# Shaping a nanobody against MtrB

Our target is the transcription attenuation protein MtrB from Bacillus subtilis: MNQKHSSDFVVIKAVEDGVNVIGLTRGTDTKFHHSEKLDKGEVIIAQFTEHTSAIKVRGEALIQTAYGEMKSEKK

We start from this 120-residue nanobody: QLQLVESGGGLVQAGGSMRLSCAASGTERIAFMGWHRQAPGKQRELVARIFNDFINQDDSVKGRFTISRDNTKNTVYLQMNSLKVEDTAVYYCAATVPVPNPPFETLEYWGQGTQVTVSS

Co-folded model of the target and the binder:
């Protein structure tokens, strides 16, 4: 039985107003658990859990992970 | 769970330099580490914090203070140059730890504070 580490996380900085950060469980049916709205310059720290297996970012943001930085797109 | 041990601080002449260090011990994964300060009669304010390439820094210390971090030691450093009397404060190390529930929540851990006094 493999168990994911509950301490994995990403740091997300909005580079525009109205960026949405959504915690969800991916699988046969995607389930939304939580969302936050960020305005430009705001930062959120989002942890992966058994129930939040993915983080979706709608809008432009910089995302820092343990493996490097990535940038989300508006669409 | 997480303990922060600060070092450095003390008395320094205006225009001088000082380096603060803060080491974290414990099993928590740490996001931001950094420094806040509180002058007498004022509220505690962010000086600088760092996570990988993300640095937030108060405008009043830009160009004079440099924050850095050694992730292998979970240690943050604040190099303070060109110190001014207005920089006199208690400096607190801070660390932000994500929590699993509720989502997107964090805990802030604080050091005991170290006095920095800048004399003219």
């Amino acid at each position: 039985m493999n168990q994911k580490h509950s301490s994995d996380f990403v740091v997300i900085k909005a580079v525009e107003d109205g960026v949405n950060v959504i915690g969800l469980t991916r699988g046969t049916d995607t389930k939304f658990h939580h969302s936050e709205k960020l305005d430009k310059g705001e930062v959120i720290i989002a942890q992966f859990t058994e129930h939040t297996s993915a983080i979706k970012v709608r809008g432009e943001a910089l995302i820092q992970t343990a493996y490097g930085e990535m940038k989300s797109e508006k669409k | 769970q997480l303990q922060l041990v600060e070092s450095g601080g003390g008395l320094v002449q205006a225009g001088g330099s000082m380096r603060l260090s803060c080491a974290a011990s414990g099993t928590e994964r740490i996001a931001f580490m950094g420094w806040h300060r509180q002058a007498p009669g004022k509220q505690r304010e962010l000086v600088a914090r760092i996570f990988n390439d993300f640095i937030n820094q108060d405008d009043s210390v830009k160009g004079r203070f440099t924050i850095s971090r050694d992730n292998t030691k979970n240690t943050v450093y604040l190099q303070m140059n060109s110190l001014k009397v207005e920089d006199t404060a208690v400096y607190y190390c801070a660390a932000t730890v994500p929590v699993p529930n509720p989502p997107f929540e964090t805990l802030e851990y604080w050091g005991q504070g170290t006095q920095v006094t800048v004399s003219s």

The site is made mostly of β-strands. Target residues Phe9, Val11, Val43 and Ile45 form a hydrophobic patch, bordered by polar Lys13, Gln47 and Gln64, and all three of the nanobody's binding loops, its CDRs, help cover it. CDR3 also reaches a second patch around the target's Val21, His34 and Ile44.

Numbering runs sequentially along each chain, without an antibody scheme. Every structure and outcome here is a computed prediction, untested by experiment. Each trial mutates the best design so far, which we call the parent.

## Trial 1

We begin in CDR3 with P98I and V99Y, and predicted affinity decreases. In the parent, Pro98 rests against the target's Phe9, Ile45 and Gln47, while Val99 only grazes that glutamine. The mutant cannot be placed reliably. Proline may help hold the loop's shape, but we cannot separate the two mutations.

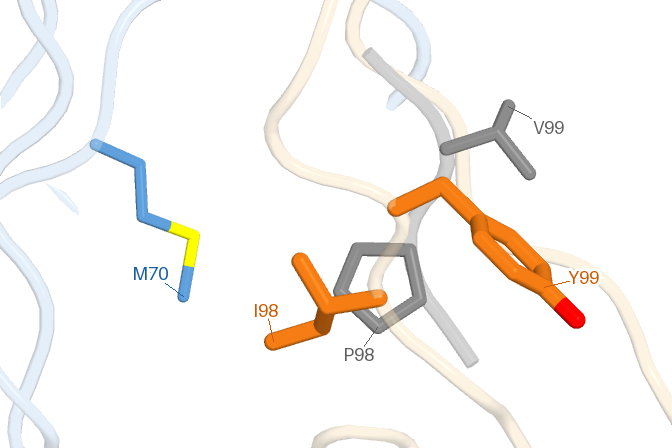
P98I and V99Y near target Met70, with the parent overlaid on the new pose, old side chains gray, new ones orange and target residues blue. Dashes in these pictures mark polar contacts in a single prediction; the text counts only contacts that most of the models share.

## Trial 2

A31R, F51V and F104L, one in each CDR, give a poorer predicted binder. The parent's Ala31 and Phe51 sit on the first patch, and its Phe104 covers the second. No dependable arrangement emerges for the mutant. Plausibly, a bulky charge suits the first patch badly, while smaller side chains leave both patches less covered.

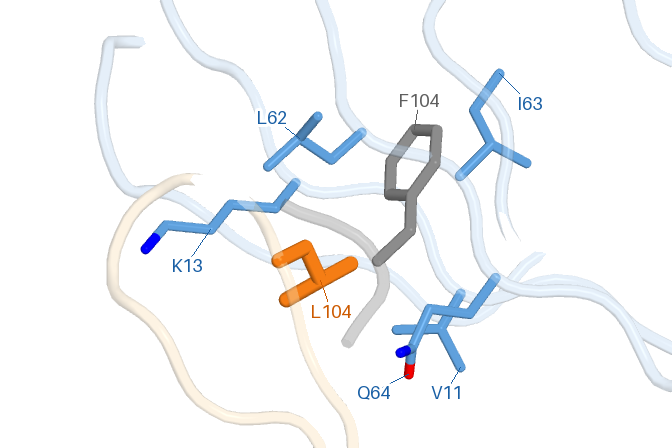
F104L, with the parent overlaid on the new pose and target Val11, Lys13, Leu62, Ile63 and Gln64 drawn.

## Trial 3

Pairing D53S with P98L is predicted to impair binding. Asp53 in CDR2 lies near the target's Glu69, so serine might relieve repulsion, but we also give up the proline over target Phe9 and Ile45. The resulting complex is too uncertain to tell us which change matters.

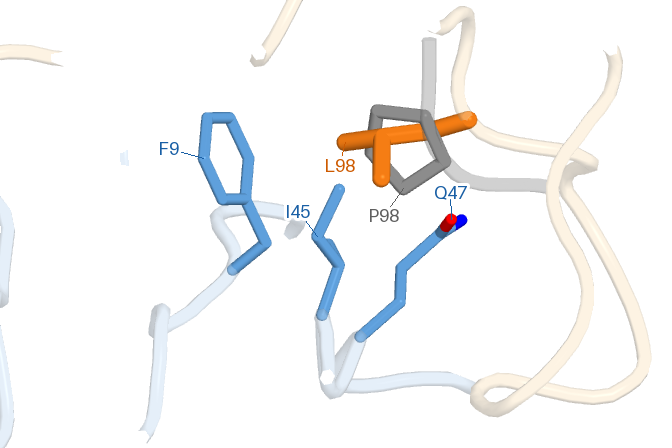
P98L beside target Phe9, Ile45 and Gln47.

## Trial 4

With F32K, P100L and F104N, the modelled interaction gets weaker. In the parent, CDR1's Phe32 meets target Val11 and Val43, and CDR3's Pro100 meets target Gln47. The new contacts are unresolved, although putting polar side chains at binder positions 32 and 104 probably sacrifices hydrophobic burial.

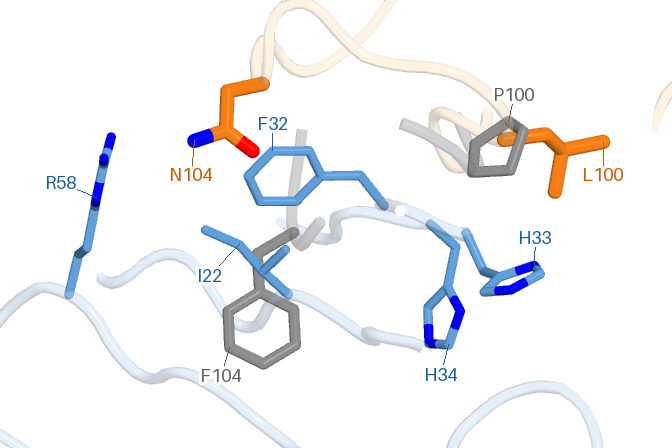
F104N and P100L, with the parent overlaid on the new pose and target Ile22, Phe32, His33, His34 and Arg58 drawn.

## Trial 5

Now we try N56D in CDR2 with P102R and L107Y in CDR3, and predicted affinity increases. None of the original residues touches the target consistently, and neither do Asp56 and Tyr107. However, the binder's Arg102 and Pro103 now hydrogen-bond to target Gln47 through their backbones. Pro103 also gains contact with target Thr52, while Pro98 leaves target Ile45.

Perhaps replacing proline lets the loop settle differently, though no single mutation can take the credit. All three carry forward.

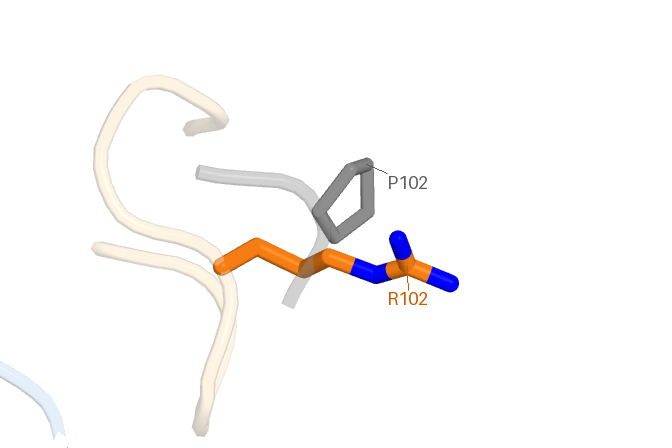
P102R, with no target residue near enough to draw.

## Trial 6

F104T and T106Y in CDR3 are expected to reduce affinity. The parent's Phe104 spreads across the second patch, including target Val21, His34 and Ile44, and its Thr106 leans on target Ile45. Threonine may be too small for one site and tyrosine too large for the other, but we have no trustworthy structure to check.

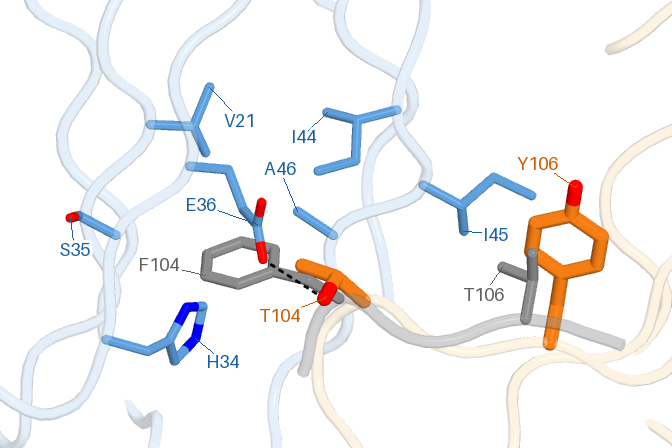
F104T and T106Y with target Val21, His34, Glu36, Ile44 and Ile45.

## Trial 7

F51Y with P103L yields a better predicted binder. In CDR2, Tyr51 keeps phenylalanine's contacts with target Phe9, Val11 and Gln64. In CDR3, Leu103 preserves the backbone bond to target Gln47, but exchanges proline's contacts with target Thr49 and Thr52 for His34 and Ile55. The binder's Arg29 and Asn101 gain hydrogen bonds to target Gln47 and the Glu50 backbone, respectively.

Leucine's longer hydrophobic reach is an attractive explanation, although tyrosine may contribute. Both mutations enter the parent.

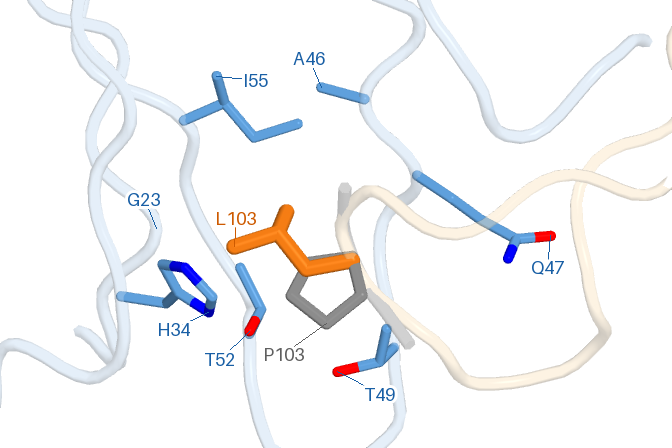
P103L among target His34, Gln47, Thr49, Thr52 and Ile55.

## Trial 8

On introducing D53N and F104W, we see predicted affinity decrease. Asn53 replaces the charge repulsion at target Glu69 with a hydrogen bond. Trp104 keeps phenylalanine's neighbours and adds a hydrogen bond to target Glu36. These contacts look favorable and do not explain the result. One clue is that Leu103 loses target Ile55, so the larger ring may disturb the loop.

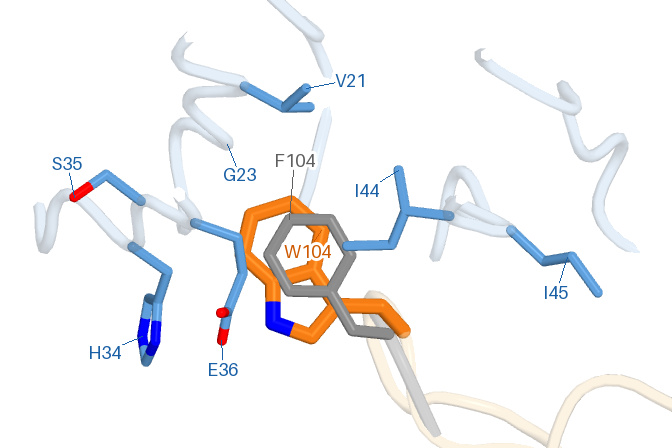
F104W with target Val21, His34, Ser35, Glu36 and Ile44.

## Trial 9

D56F and N101T together weaken the modelled interaction. In the current parent, Asp56 has come to form a salt bridge with target Lys13. Phenylalanine replaces that with packing against target Lys13 and Val43. Thr101 loses asparagine's bond to the target's Glu50 backbone and only brushes target Gln47 and Thr49, while Arg29 loses its bond to the same glutamine. The added packing apparently fails to repay these polar losses.

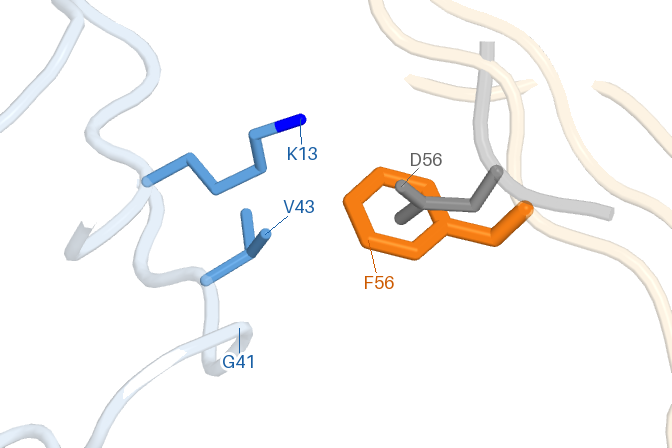
D56F beside target Lys13, Gly41 and Val43.

## Trial 10

D53T and the reversion L103P leave predicted affinity essentially unchanged. Thr53 removes a negative charge and hydrogen-bonds to target Gln64 and Glu69. Pro103 returns to target Thr49 and Thr52, keeping His34 but giving up Ile55. The binder also loses the Asp56 salt bridge and the Asn101 hydrogen bond. Gains and losses may cancel, and we keep the parent.

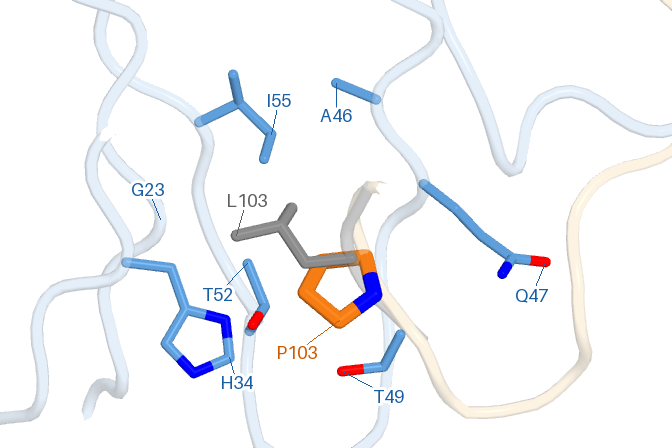
L103P among target His34, Gln47, Thr49, Thr52 and Ile55.

## Trial 11

N52S, F54Y and F104M make a far poorer predicted binder. In CDR2, Ser52 retains the bond to the target's Thr65 backbone. But where Phe54 lies across a broad surface including target Val11, Lys13, Leu62 and Gln64, Tyr54 keeps only the glutamine. Met104 loses target His34 and Ser35, and the Asp56 salt bridge disappears. Reduced coverage of both patches is a likely cause.

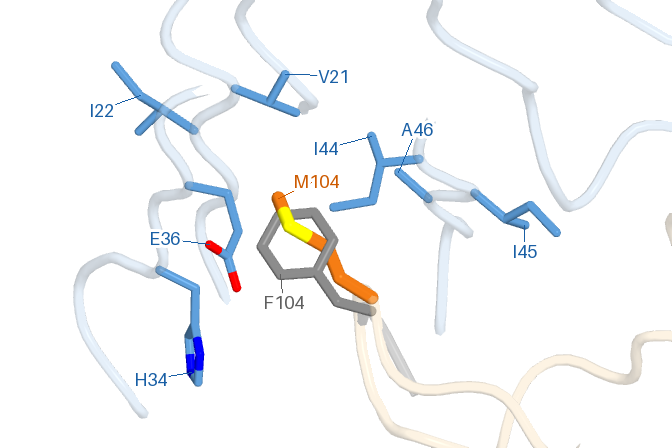
F104M with target Val21, His34, Glu36, Ile44 and Ala46.

## Trial 12

With P100T, N101Y and F104K, all in CDR3, predicted affinity decreases sharply. The parent's Pro100 makes little contact, but its Asn101 bonds to target Glu50 and its Phe104 occupies the second patch. Lysine there could be costly to bury, though the mutant's placement is too doubtful to confirm this.

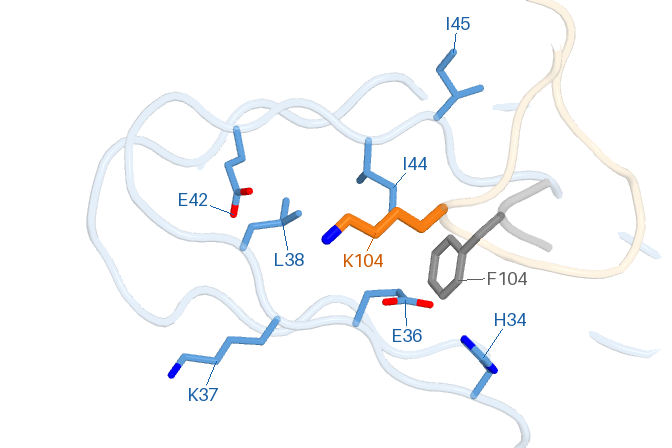
F104K with target His34, Glu36, Lys37, Leu38, Glu42 and Ile44.

## Trial 13

A31Y, R102L and F104L are predicted to impair binding severely. Tyrosine may crowd the space where Ala31 meets target Phe9 and Ile45, and Leu104 lacks phenylalanine's broad face. Arg102 bonds to target Gln47 through its backbone, which leucine could do in principle. Without a credible complex, the cause stays open.

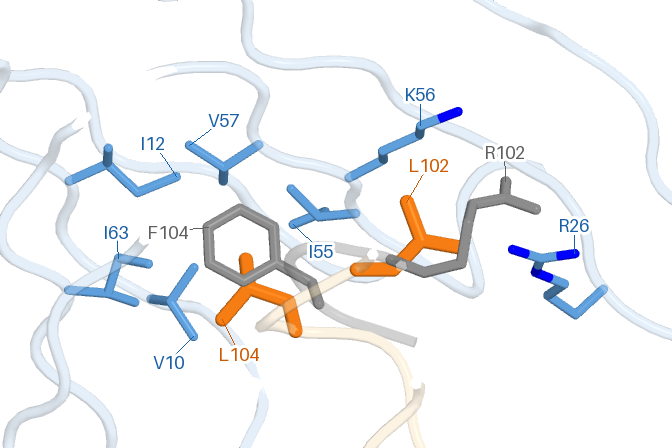
F104L and R102L, with the parent overlaid on the new pose and target Val10, Ile12, Arg26, Ile55 and Val57 drawn.

## Trial 14

F32L combined with D53T is expected to enhance affinity. Leu32 keeps target Val11 and shifts from target Val43 to Ile45, while the binder's Arg49 and Phe54 take over the vacated valine. Thr53 removes the repulsion near target Glu69 and hydrogen-bonds to target Gln64, although Arg29 loses its bond to target Gln47. Repacking and charge relief may both help, and we keep both mutations.

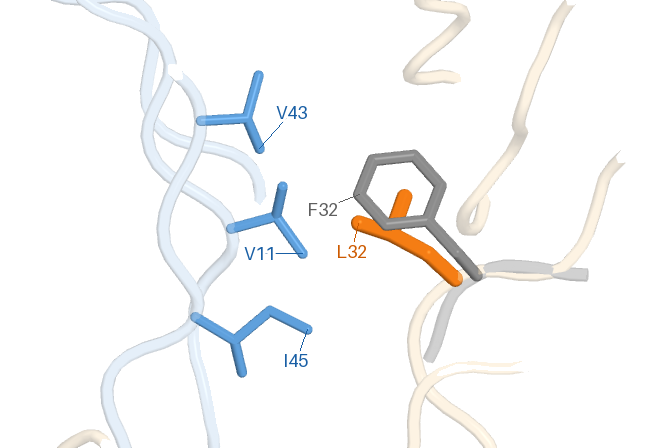
F32L against target Val11, Val43 and Ile45.

## The resulting design

The best design overall carries F32L, F51Y, D53T, N56D, P102R, P103L and L107Y. It is a far better predicted binder than the starting nanobody, and its interface is modelled with confidence.

Here is its sequence: QLQLVESGGGLVQAGGSMRLSCAASGTERIALMGWHRQAPGKQRELVARIYNTFIDQDDSVKGRFTISRDNTKNTVYLQMNSLKVEDTAVYYCAATVPVPNRLFETYEYWGQGTQVTVSS

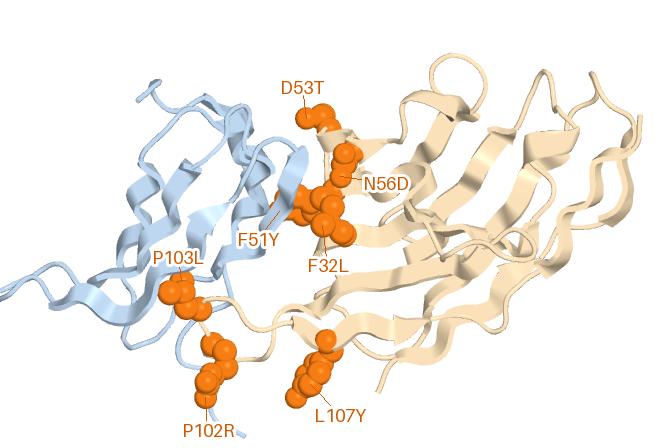
The whole final complex, with the target pale blue, the binder pale orange and side chains that differ from the start as orange spheres.

## What this target wants

Since mutations always come in groups here, preferences at single positions are inferences. The predictions favor hydrophobic coverage of both patches. Over the target's Phe9, Val11, Val43 and Ile45, the binder offers small Ala31, aliphatic Leu32, aromatic Tyr51 and Phe54, and rigid Pro98. At the second patch it offers Leu103 and Phe104, and every variant replacing that phenylalanine, even with tryptophan, is a poorer predicted binder.

Around the rim, the predictions favor matched polar partners: binder Asp56 opposite target Lys13, neutral Thr53 beside target Gln64, Asn52 and Asn101 bonded to the target backbone, and a CDR3 backbone positioned to bond with target Gln47.

They disfavor combinations that put charge on the hydrophobic patches, enlarge binder position 31, replace Pro98 or Phe104, or trade the rim's polar bonds for extra packing.